Scientist: A helical proline sits among the starting nanobody's aromatic side chains at this site on UPF0102 protein Msil_0293 from Methylocella silvestris.

The target sequence is: MRDADDRRAALWQGRMAERAAILALRLKRYAILERGYRIHGGEIDIIARRGDTIAFVEVKARPTMDGALQSITPQKRRRICRAARVWLASHPYAAAMTLRGDAVFVAPWRWPHHVAAAVELDFG

The starting binder is: EVQLVESGGGLVQPGRSLTLSCAASGFSVSGSAYGWYRQAPGKQRELVAAIRGSRTRYADSVKGRFTISRDNAKNSIYLQMNSLRPEDTALYYCAASRYDSIEHYWGQGTQVTVSS

The predicted pose of the binder on its target:
Amino acid sequence: MRDADDRRAALWQGRMAERAAILALRLKRYAILERGYRIHGGEIDIIARRGDTIAFVEVKARPTMDGALQSITPQKRRRICRAARVWLASHPYAAAMTLRGDAVFVAPWRWPHHVAAAVELDFG
Amino acid sequence: EVQLVESGGGLVQPGRSLTLSCAASGFSVSGSAYGWYRQAPGKQRELVAAIRGSRTRYADSVKGRFTISRDNAKNSIYLQMNSLRPEDTALYYCAASRYDSIEHYWGQGTQVTVSS
Repeated sequence: MRDADDRRAALWQGRMAERAAILALRLKRYAILERGYRIHGGEIDIIARRGDTIAFVEVKARPTMDGALQSITPQKRRRICRAARVWLASHPYAAAMTLRGDAVFVAPWRWPHHVAAAVELDFG
Repeated sequence: EVQLVESGGGLVQPGRSLTLSCAASGFSVSGSAYGWYRQAPGKQRELVAAIRGSRTRYADSVKGRFTISRDNAKNSIYLQMNSLRPEDTALYYCAASRYDSIEHYWGQGTQVTVSS
């Protein structure tokens, strides 16, 4: 596949990965509060709640589940944290809840792999 | 009717202390989560401190200097602010919500100015 077709395929794969992650989270009884949350200088793929916990979730599509899971980059961590701070400023009910940065890894023909606390959050 | 009224703001010199108060009416503080927020001119509102049951959370910029507390008998929430810096200058708001609700309430705000 070439440039335009590769770009369209990547967007479709990203949407499918997000949908798979949402399904996996819902089966774990998370309520989905936000999808594709964006602000200037930050974004979070999914914001979800279960009980006293808010999870700020990064979805990572992979070709396979084999091998070591890739860490969230420092740049991506900063963007997640920035978006999380903005979201929390509008949602006081969540401020004293457990706040967690998670990753969901998605690969073809495999169940999504949810890693809790994959991202260290900074609320300063 | 739920009301939150902040007080205790003012002008102070750097390094000094202030205590902010938030008096709640229309619901019990023991059954709610509380937060102190601040907004400096030209900036977005940010969380300063929160309390829910026995759990507290602080912004990294205030950790070790500020303490949030709750007094159930007075139906009030406090923010003890020590070692104040010019960067702490902002309008400070109290916010509250019930534990299992997204419903929340804001106070009117109290100004804190830290200047030489």

Colleague: That is target Pro92. All structures and binding outcomes here are computational predictions, with no experimental measurements. Numbering runs sequentially along each chain, not by an antibody scheme. Every replacement is in the binder, and each trial is compared with the template, the best design so far.

Scientist: What would you anticipate for binding with p.Ala50Ser?

Colleague: A large predicted decline. Binder Ala50, in CDR2, rests against target Ala95 and Ala96, whereas the serine variant has no reliable pose. A hydroxyl may be poorly suited to that nonpolar patch.

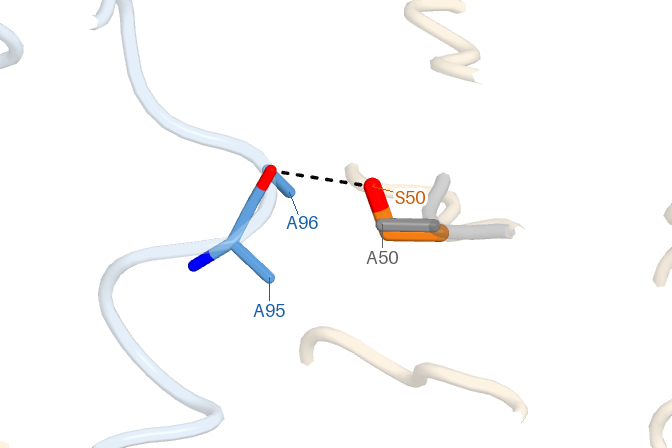
The site of p.Ala50Ser, with the old side chain gray, the new one orange, and target Ala95 and Ala96 blue. These views use one predicted model apiece and draw its polar contacts as dashes; the text counts only contacts that most of the models share.

Scientist: True or false: p.Arg52Leu/p.Ser97Trp boosts affinity.

Colleague: False; predicted affinity falls sharply. Binder Arg52 forms a salt bridge with target Asp52, and Ser97 in CDR3 touches target Tyr93. The variant cannot be placed confidently, and either the lost charge or the added bulk could be responsible.

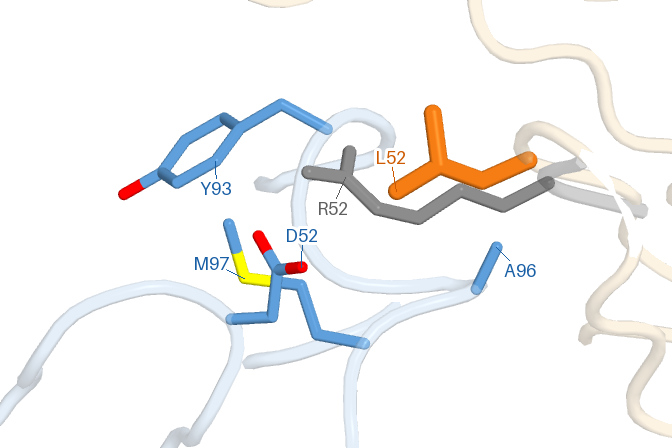
The p.Arg52Leu replacement beside target Asp52, Tyr93, Ala96 and Met97.

Scientist: I'm curious whether p.Tyr99Arg holds the target more firmly than the template does.

Colleague: No, about as firmly in the prediction, so the template stays. This CDR3 tyrosine only grazes target Arg49, and arginine finds no lasting partner, suggesting a peripheral position.

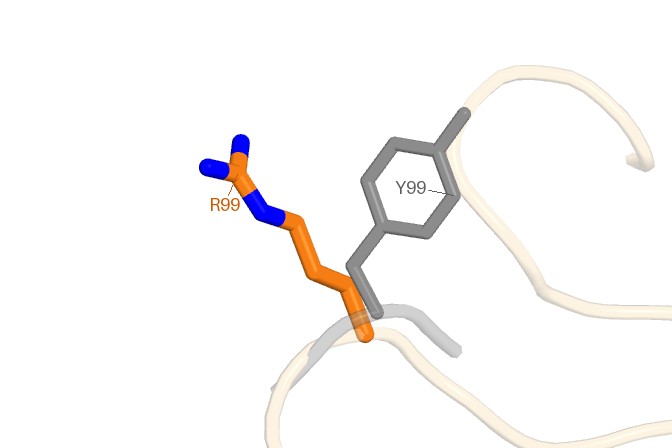
The p.Tyr99Arg replacement, with no target residue near enough to draw.

Scientist: Should p.His104Val bind worse than the template?

Colleague: Yes, it is predicted to. His104 in CDR3 lies against target Pro92, and with valine the binding arrangement becomes uncertain. Hydrophobicity alone apparently does not satisfy this position.

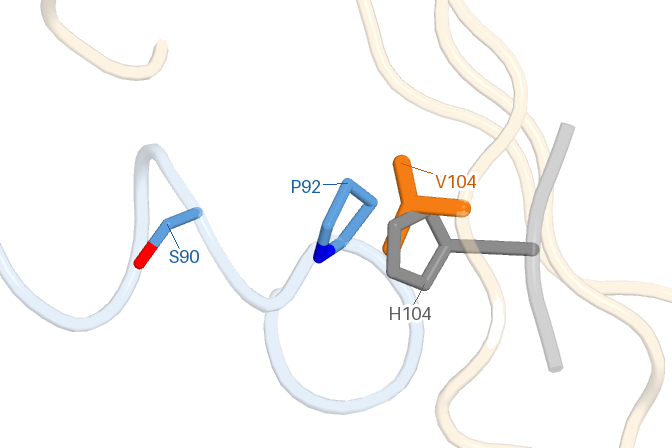
The p.His104Val replacement beside target Ser90 and Pro92.

Scientist: What outcome would you expect from p.Ala50Asp?

Colleague: A steep decline in predicted binding, with no dependable pose. Burying a charge where the binder's methyl group meets target Ala95 and Ala96 is probably costly.

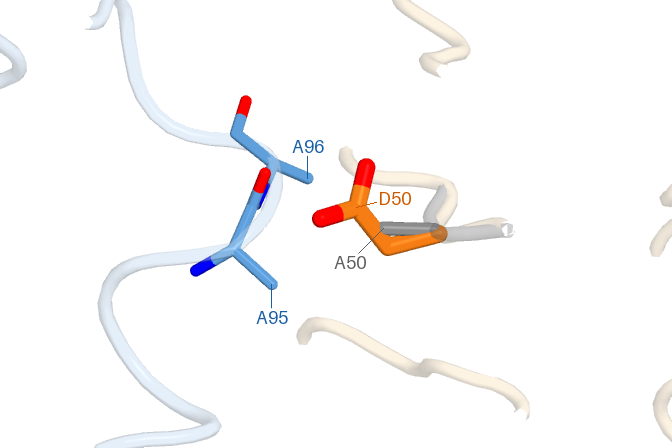
The p.Ala50Asp variant laid onto the template's pose, beside target Ala95 and Ala96.

Scientist: True or false: p.Ala59Arg raises affinity.

Colleague: True, predicted affinity rises, and this becomes the template. Ala59 in CDR2 scarcely reaches target Phe123 and Gly124. Arginine settles against that terminal glycine, while binder Ser61 gains a backbone hydrogen bond to it and binder Arg57 meets target Phe123. These gains seem to outweigh the nearby positive charge of target Arg85.

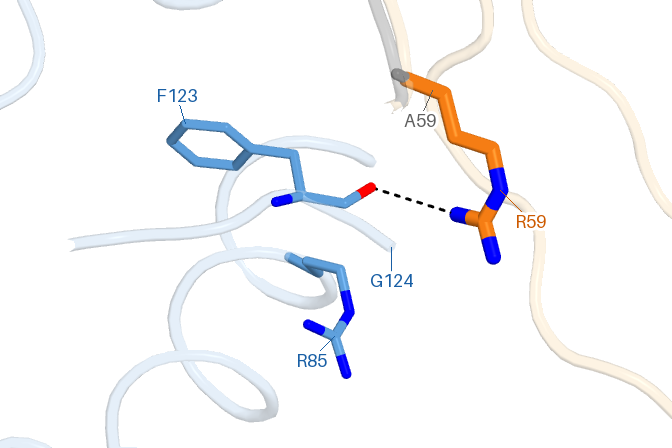
The p.Ala59Arg replacement beside target Arg85, Phe123 and Gly124.

Scientist: Does p.Ala50Leu/p.Arg52His leave the target more firmly bound?

Colleague: No, far less firmly by prediction, and without a trustworthy pose. Leucine may crowd target Ala95 and Ala96, while the shorter, mostly neutral histidine may lose the bridge to target Asp52. This trial cannot separate them.

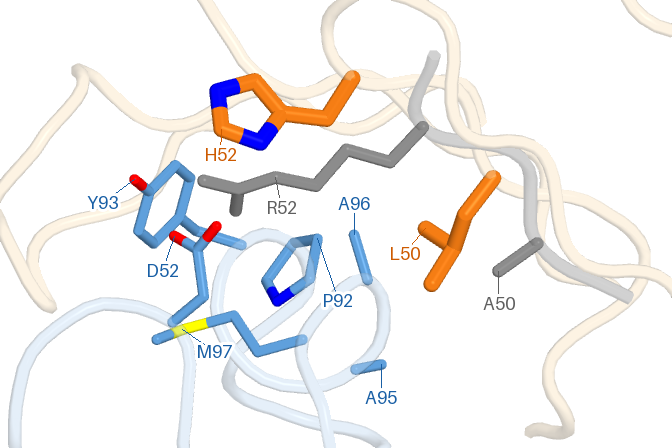
The p.Ala50Leu/p.Arg52His replacements near target Asp52, Ala95, Ala96 and Met97.

Scientist: For deciding what to keep, should p.His104Ser bind worse?

Colleague: No, it is expected to bind better, and it carries forward. Serine still touches target Pro92, and binder Arg45 gains a hydrogen bond to the backbone of target Ala89. A small polar group may fit here more easily than a ring or branched valine.

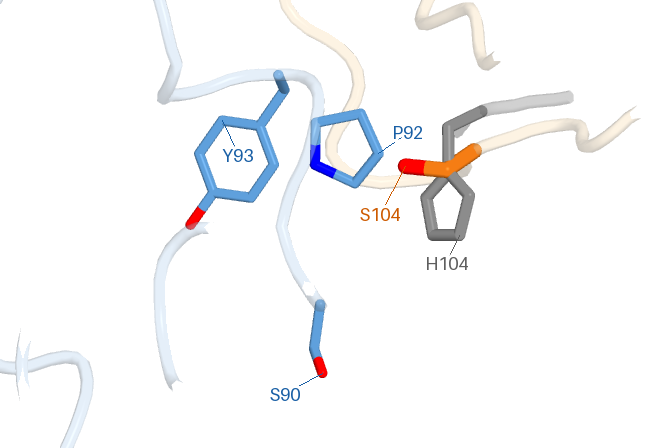
The p.His104Ser replacement beside target Ser90, Pro92 and Tyr93.

Scientist: What do you anticipate from p.Thr56Ile/p.Arg59Ala?

Colleague: A decline in computed binding. Neither residue at binder position 56 steadily contacts the target. At 59, alanine gives up the packing against target Gly124 and merely brushes Phe123. That is the likelier cause, given arginine's earlier advantage, though isoleucine may contribute.

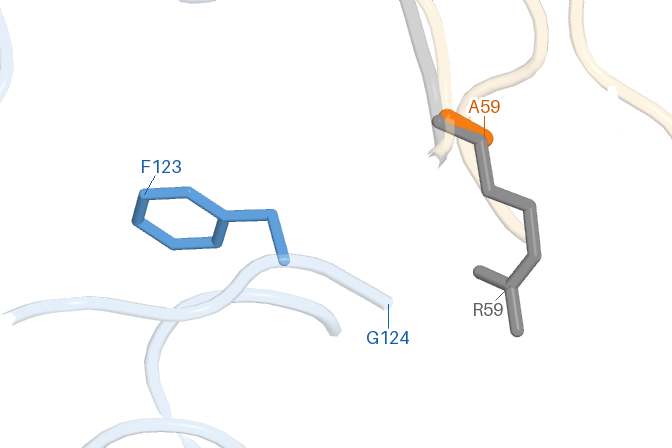
The p.Arg59Ala replacement beside target Phe123 and Gly124.

Scientist: True or false: p.Ala33Ser improves affinity.

Colleague: False; predicted affinity stays about level, and the template is unchanged. Both CDR1 side chains only skim target Pro92 and Tyr93. Serine also brushes target Ala96, but its hydroxyl gains no hydrogen bond across the interface.

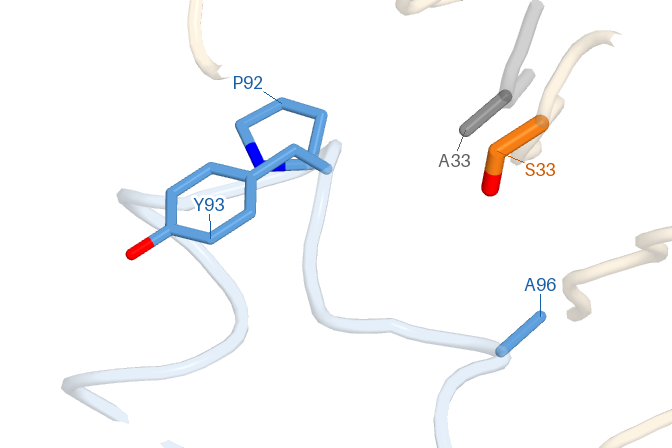
The p.Ala33Ser replacement beside target Pro92, Tyr93 and Ala96.

Scientist: I wonder whether p.Ser97Leu gives a firmer hold.

Colleague: No, a much weaker predicted hold. Binder Ser97 nestles against target Tyr93 and hydrogen-bonds to its backbone, while the leucine variant has no convincing placement. Leucine lacks the hydroxyl and probably needs too much room.

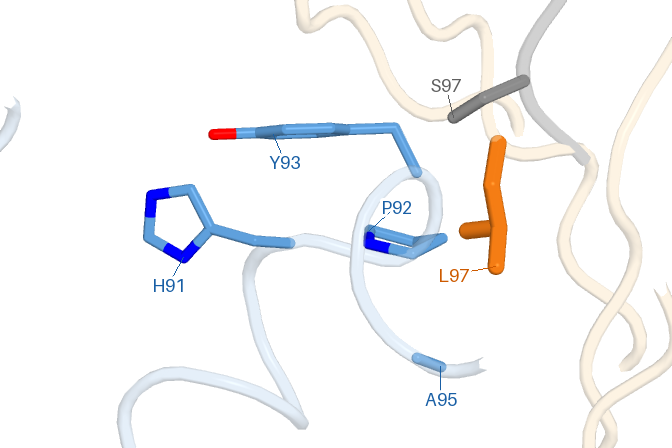
The p.Ser97Leu variant laid onto the template's pose, near target His91, Pro92, Tyr93 and Ala95.

Scientist: Should we expect worse binding from p.Tyr34Ala/p.Ile102Val?

Colleague: No, better binding is predicted, and both replacements enter the template. Position 34 in CDR1 has no stable target contact before or after. In CDR3, the smaller valine preserves isoleucine's contact with target Tyr93, which binder Ala33 now also rests against. The loops may settle more snugly, but neither replacement can be credited alone.

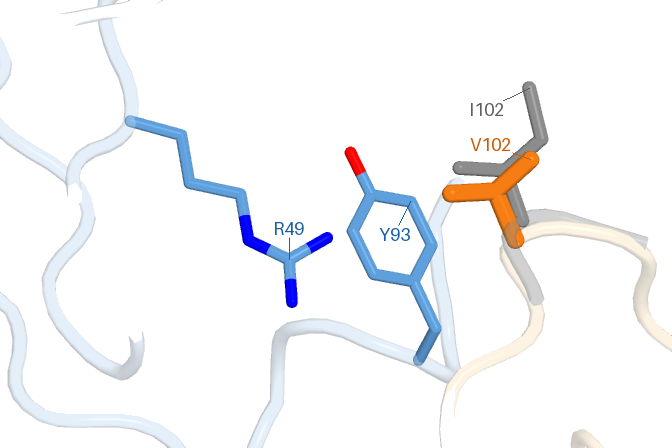
The p.Ile102Val replacement beside target Arg49 and Tyr93.

Scientist: What would p.Arg59Tyr/p.Val102Ser do to binding?

Colleague: Weaken it greatly, the prediction says. Binder residue 59 trades target Gly124 for contact with Phe123 and a hydrogen bond to the target's Ala95 backbone, while binder Arg57 and Asp60 lose hold of Phe123. Binder Ser102 still meets target Tyr93, but offers less nonpolar surface. Either replacement could matter.

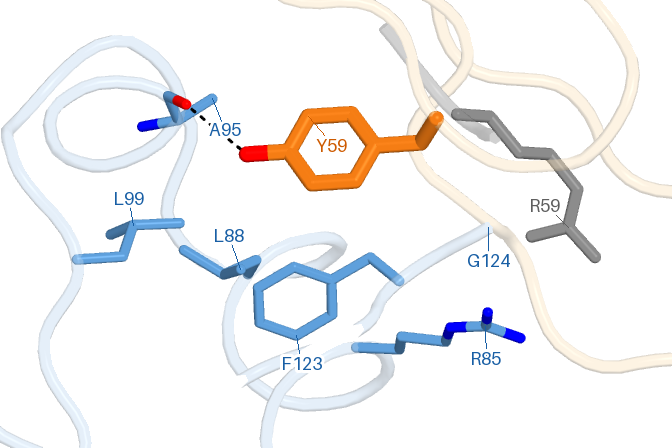
The p.Arg59Tyr replacement near target Arg85, Ala95, Phe123 and Gly124.

Scientist: True or false: p.Arg57Trp/p.Arg59Leu increases affinity.

Colleague: False; modelled affinity drops. Tryptophan keeps binder Arg57's packing against target Leu99 and Phe123, but loses its hydrogen bonds to the backbone of target Ala95 and Met97. Leucine meets target Phe123 instead of Gly124. Together, the hydrophobic residues seem not to repay what the arginines supply.

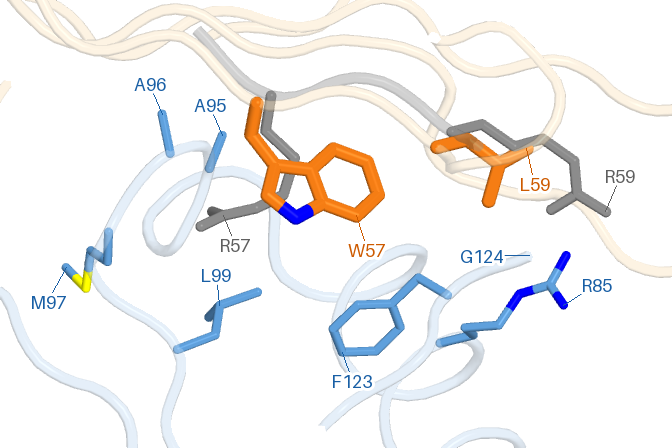
The p.Arg57Trp/p.Arg59Leu replacements near target Ala95, Met97, Leu99, Phe123 and Gly124.

Scientist: Is the target held more firmly with p.Arg55Ile/p.Ser97Leu?

Colleague: No, far less firmly as computed, with no reliable pose. Isoleucine cannot reproduce binder Arg55's salt bridge to target Asp52, and leucine removes the hydroxyl beside target Tyr93. Since p.Ser97Leu is very damaging alone, isoleucine's share is unclear.

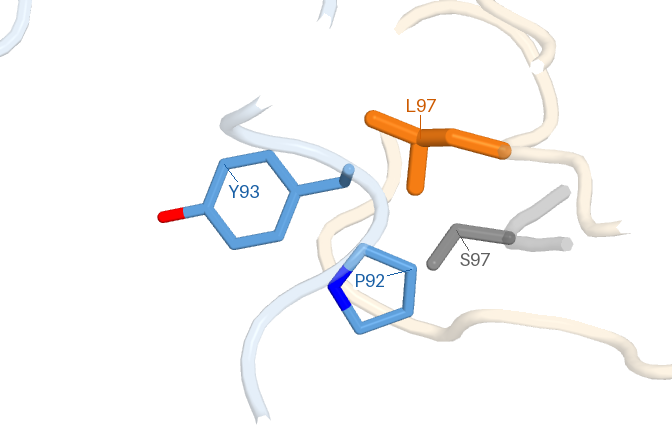
The p.Ser97Leu replacement beside target Pro92 and Tyr93.

Scientist: Would p.Ala95Tyr/p.Ser104Trp bind worse than the template?

Colleague: Yes, far worse in the prediction. Both small CDR3 residues touch target Pro92. Tyrosine adds a hydrogen bond to its backbone, and tryptophan extends over target His91 and Tyr93. However, binder Ser97 and Asp60 lose their hydrogen bonds to target Tyr93 and Phe123, respectively. The combined bulk may unsettle the wider interface.

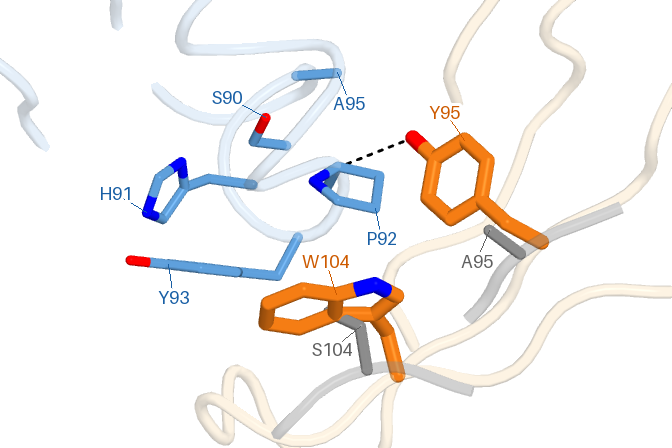
The p.Ala95Tyr/p.Ser104Trp replacements near target His91, Pro92 and Tyr93.

Scientist: What outcome do you foresee for p.Arg55Lys?

Colleague: Essentially no change in predicted binding, so arginine stays. Lysine preserves this CDR2 salt bridge to target Asp52, suggesting that either positive side chain serves.

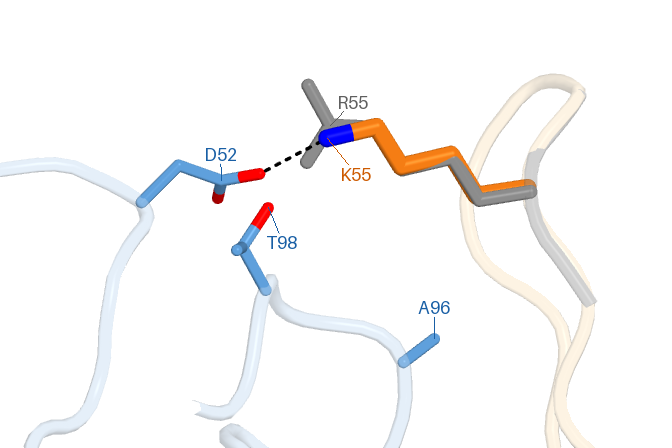
The p.Arg55Lys replacement beside target Asp52, Ala96 and Thr98.

Scientist: True or false: p.Arg59Tyr alone boosts affinity.

Colleague: False; predicted affinity falls steeply even with binder Val102 intact. Tyrosine leans on target Phe123 rather than Gly124. Binder Arg57 loses its Phe123 contact, and binder Asp60 loses hydrogen bonds to both terminal residues. The ring apparently displaces its neighbours from the target's tail.

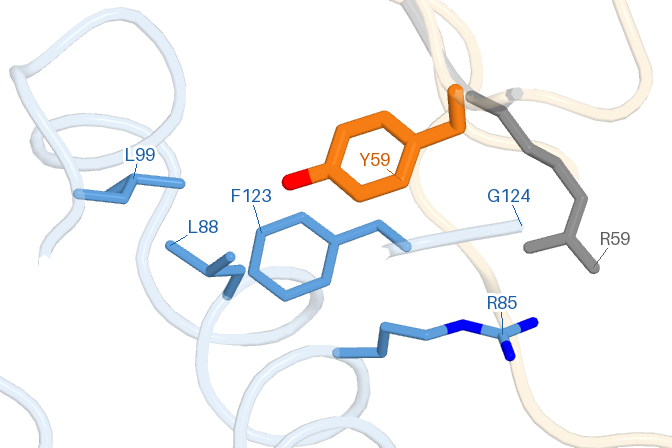
The p.Arg59Tyr replacement near target Leu88, Leu99, Phe123 and Gly124.

Scientist: I'm curious whether p.Arg52Leu/p.Arg59Ala binds more firmly.

Colleague: No, much less firmly, by prediction. Binder Leu52 only grazes target Ala96 and Met97, and the salt bridges from binder positions 52 and 55 to target Asp52 both vanish. Alanine also loses the contact with target Gly124. Both sites may contribute to the decline.

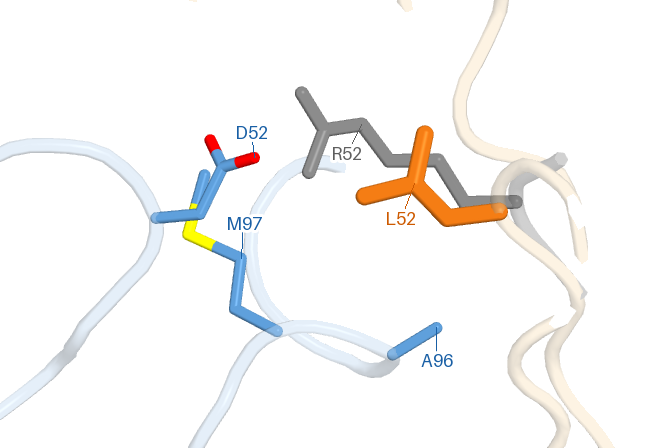
The p.Arg52Leu replacement beside target Asp52, Ala96 and Met97.

Scientist: Which design comes out best overall?

Colleague: The one carrying p.Tyr34Ala/p.Ala59Arg/p.Ile102Val/p.His104Ser. It is predicted to bind far better than the start, with a confidently modelled interface.

Its sequence is: EVQLVESGGGLVQPGRSLTLSCAASGFSVSGSAAGWYRQAPGKQRELVAAIRGSRTRYRDSVKGRFTISRDNAKNSIYLQMNSLRPEDTALYYCAASRYDSVESYWGQGTQVTVSS

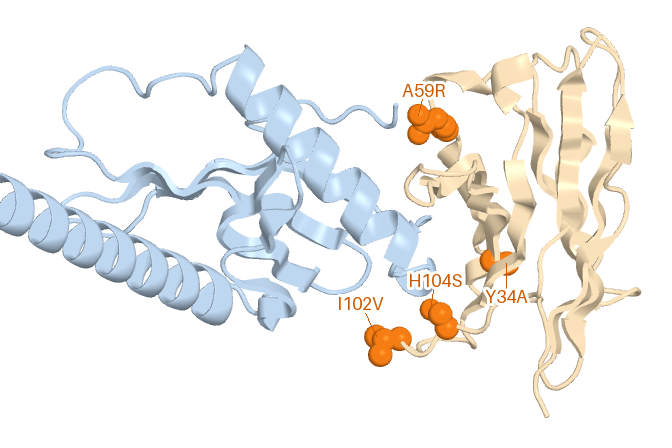
The whole final complex, with the target pale blue, the binder pale orange, and side chains differing from the start as orange spheres.

Scientist: So what does this target want from a binder?

Colleague: Around target Pro92 and Tyr93, the predictions favor compact side chains: binder Ala95, Ser97, Val102 and Ser104, flanked by framework Tyr37 and Trp106, which these trials leave untested. Against target Ala95 and Ala96, they favor a small nonpolar residue, binder Ala50.

Elsewhere they favor long, positive side chains. Binder Arg52 and either arginine or lysine at 55 pair with target Asp52. Binder Arg57 hydrogen-bonds to the target's backbone, while binder Arg59, Asp60 and Ser61 hold its tail.

They disfavor polarity or charge at binder position 50, leucine at 97, tyrosine at 59, valine at 104, and paired large aromatics at 95 and 104. Added packing appears to be a poor trade when it costs the existing hydrogen bonds to the target's backbone.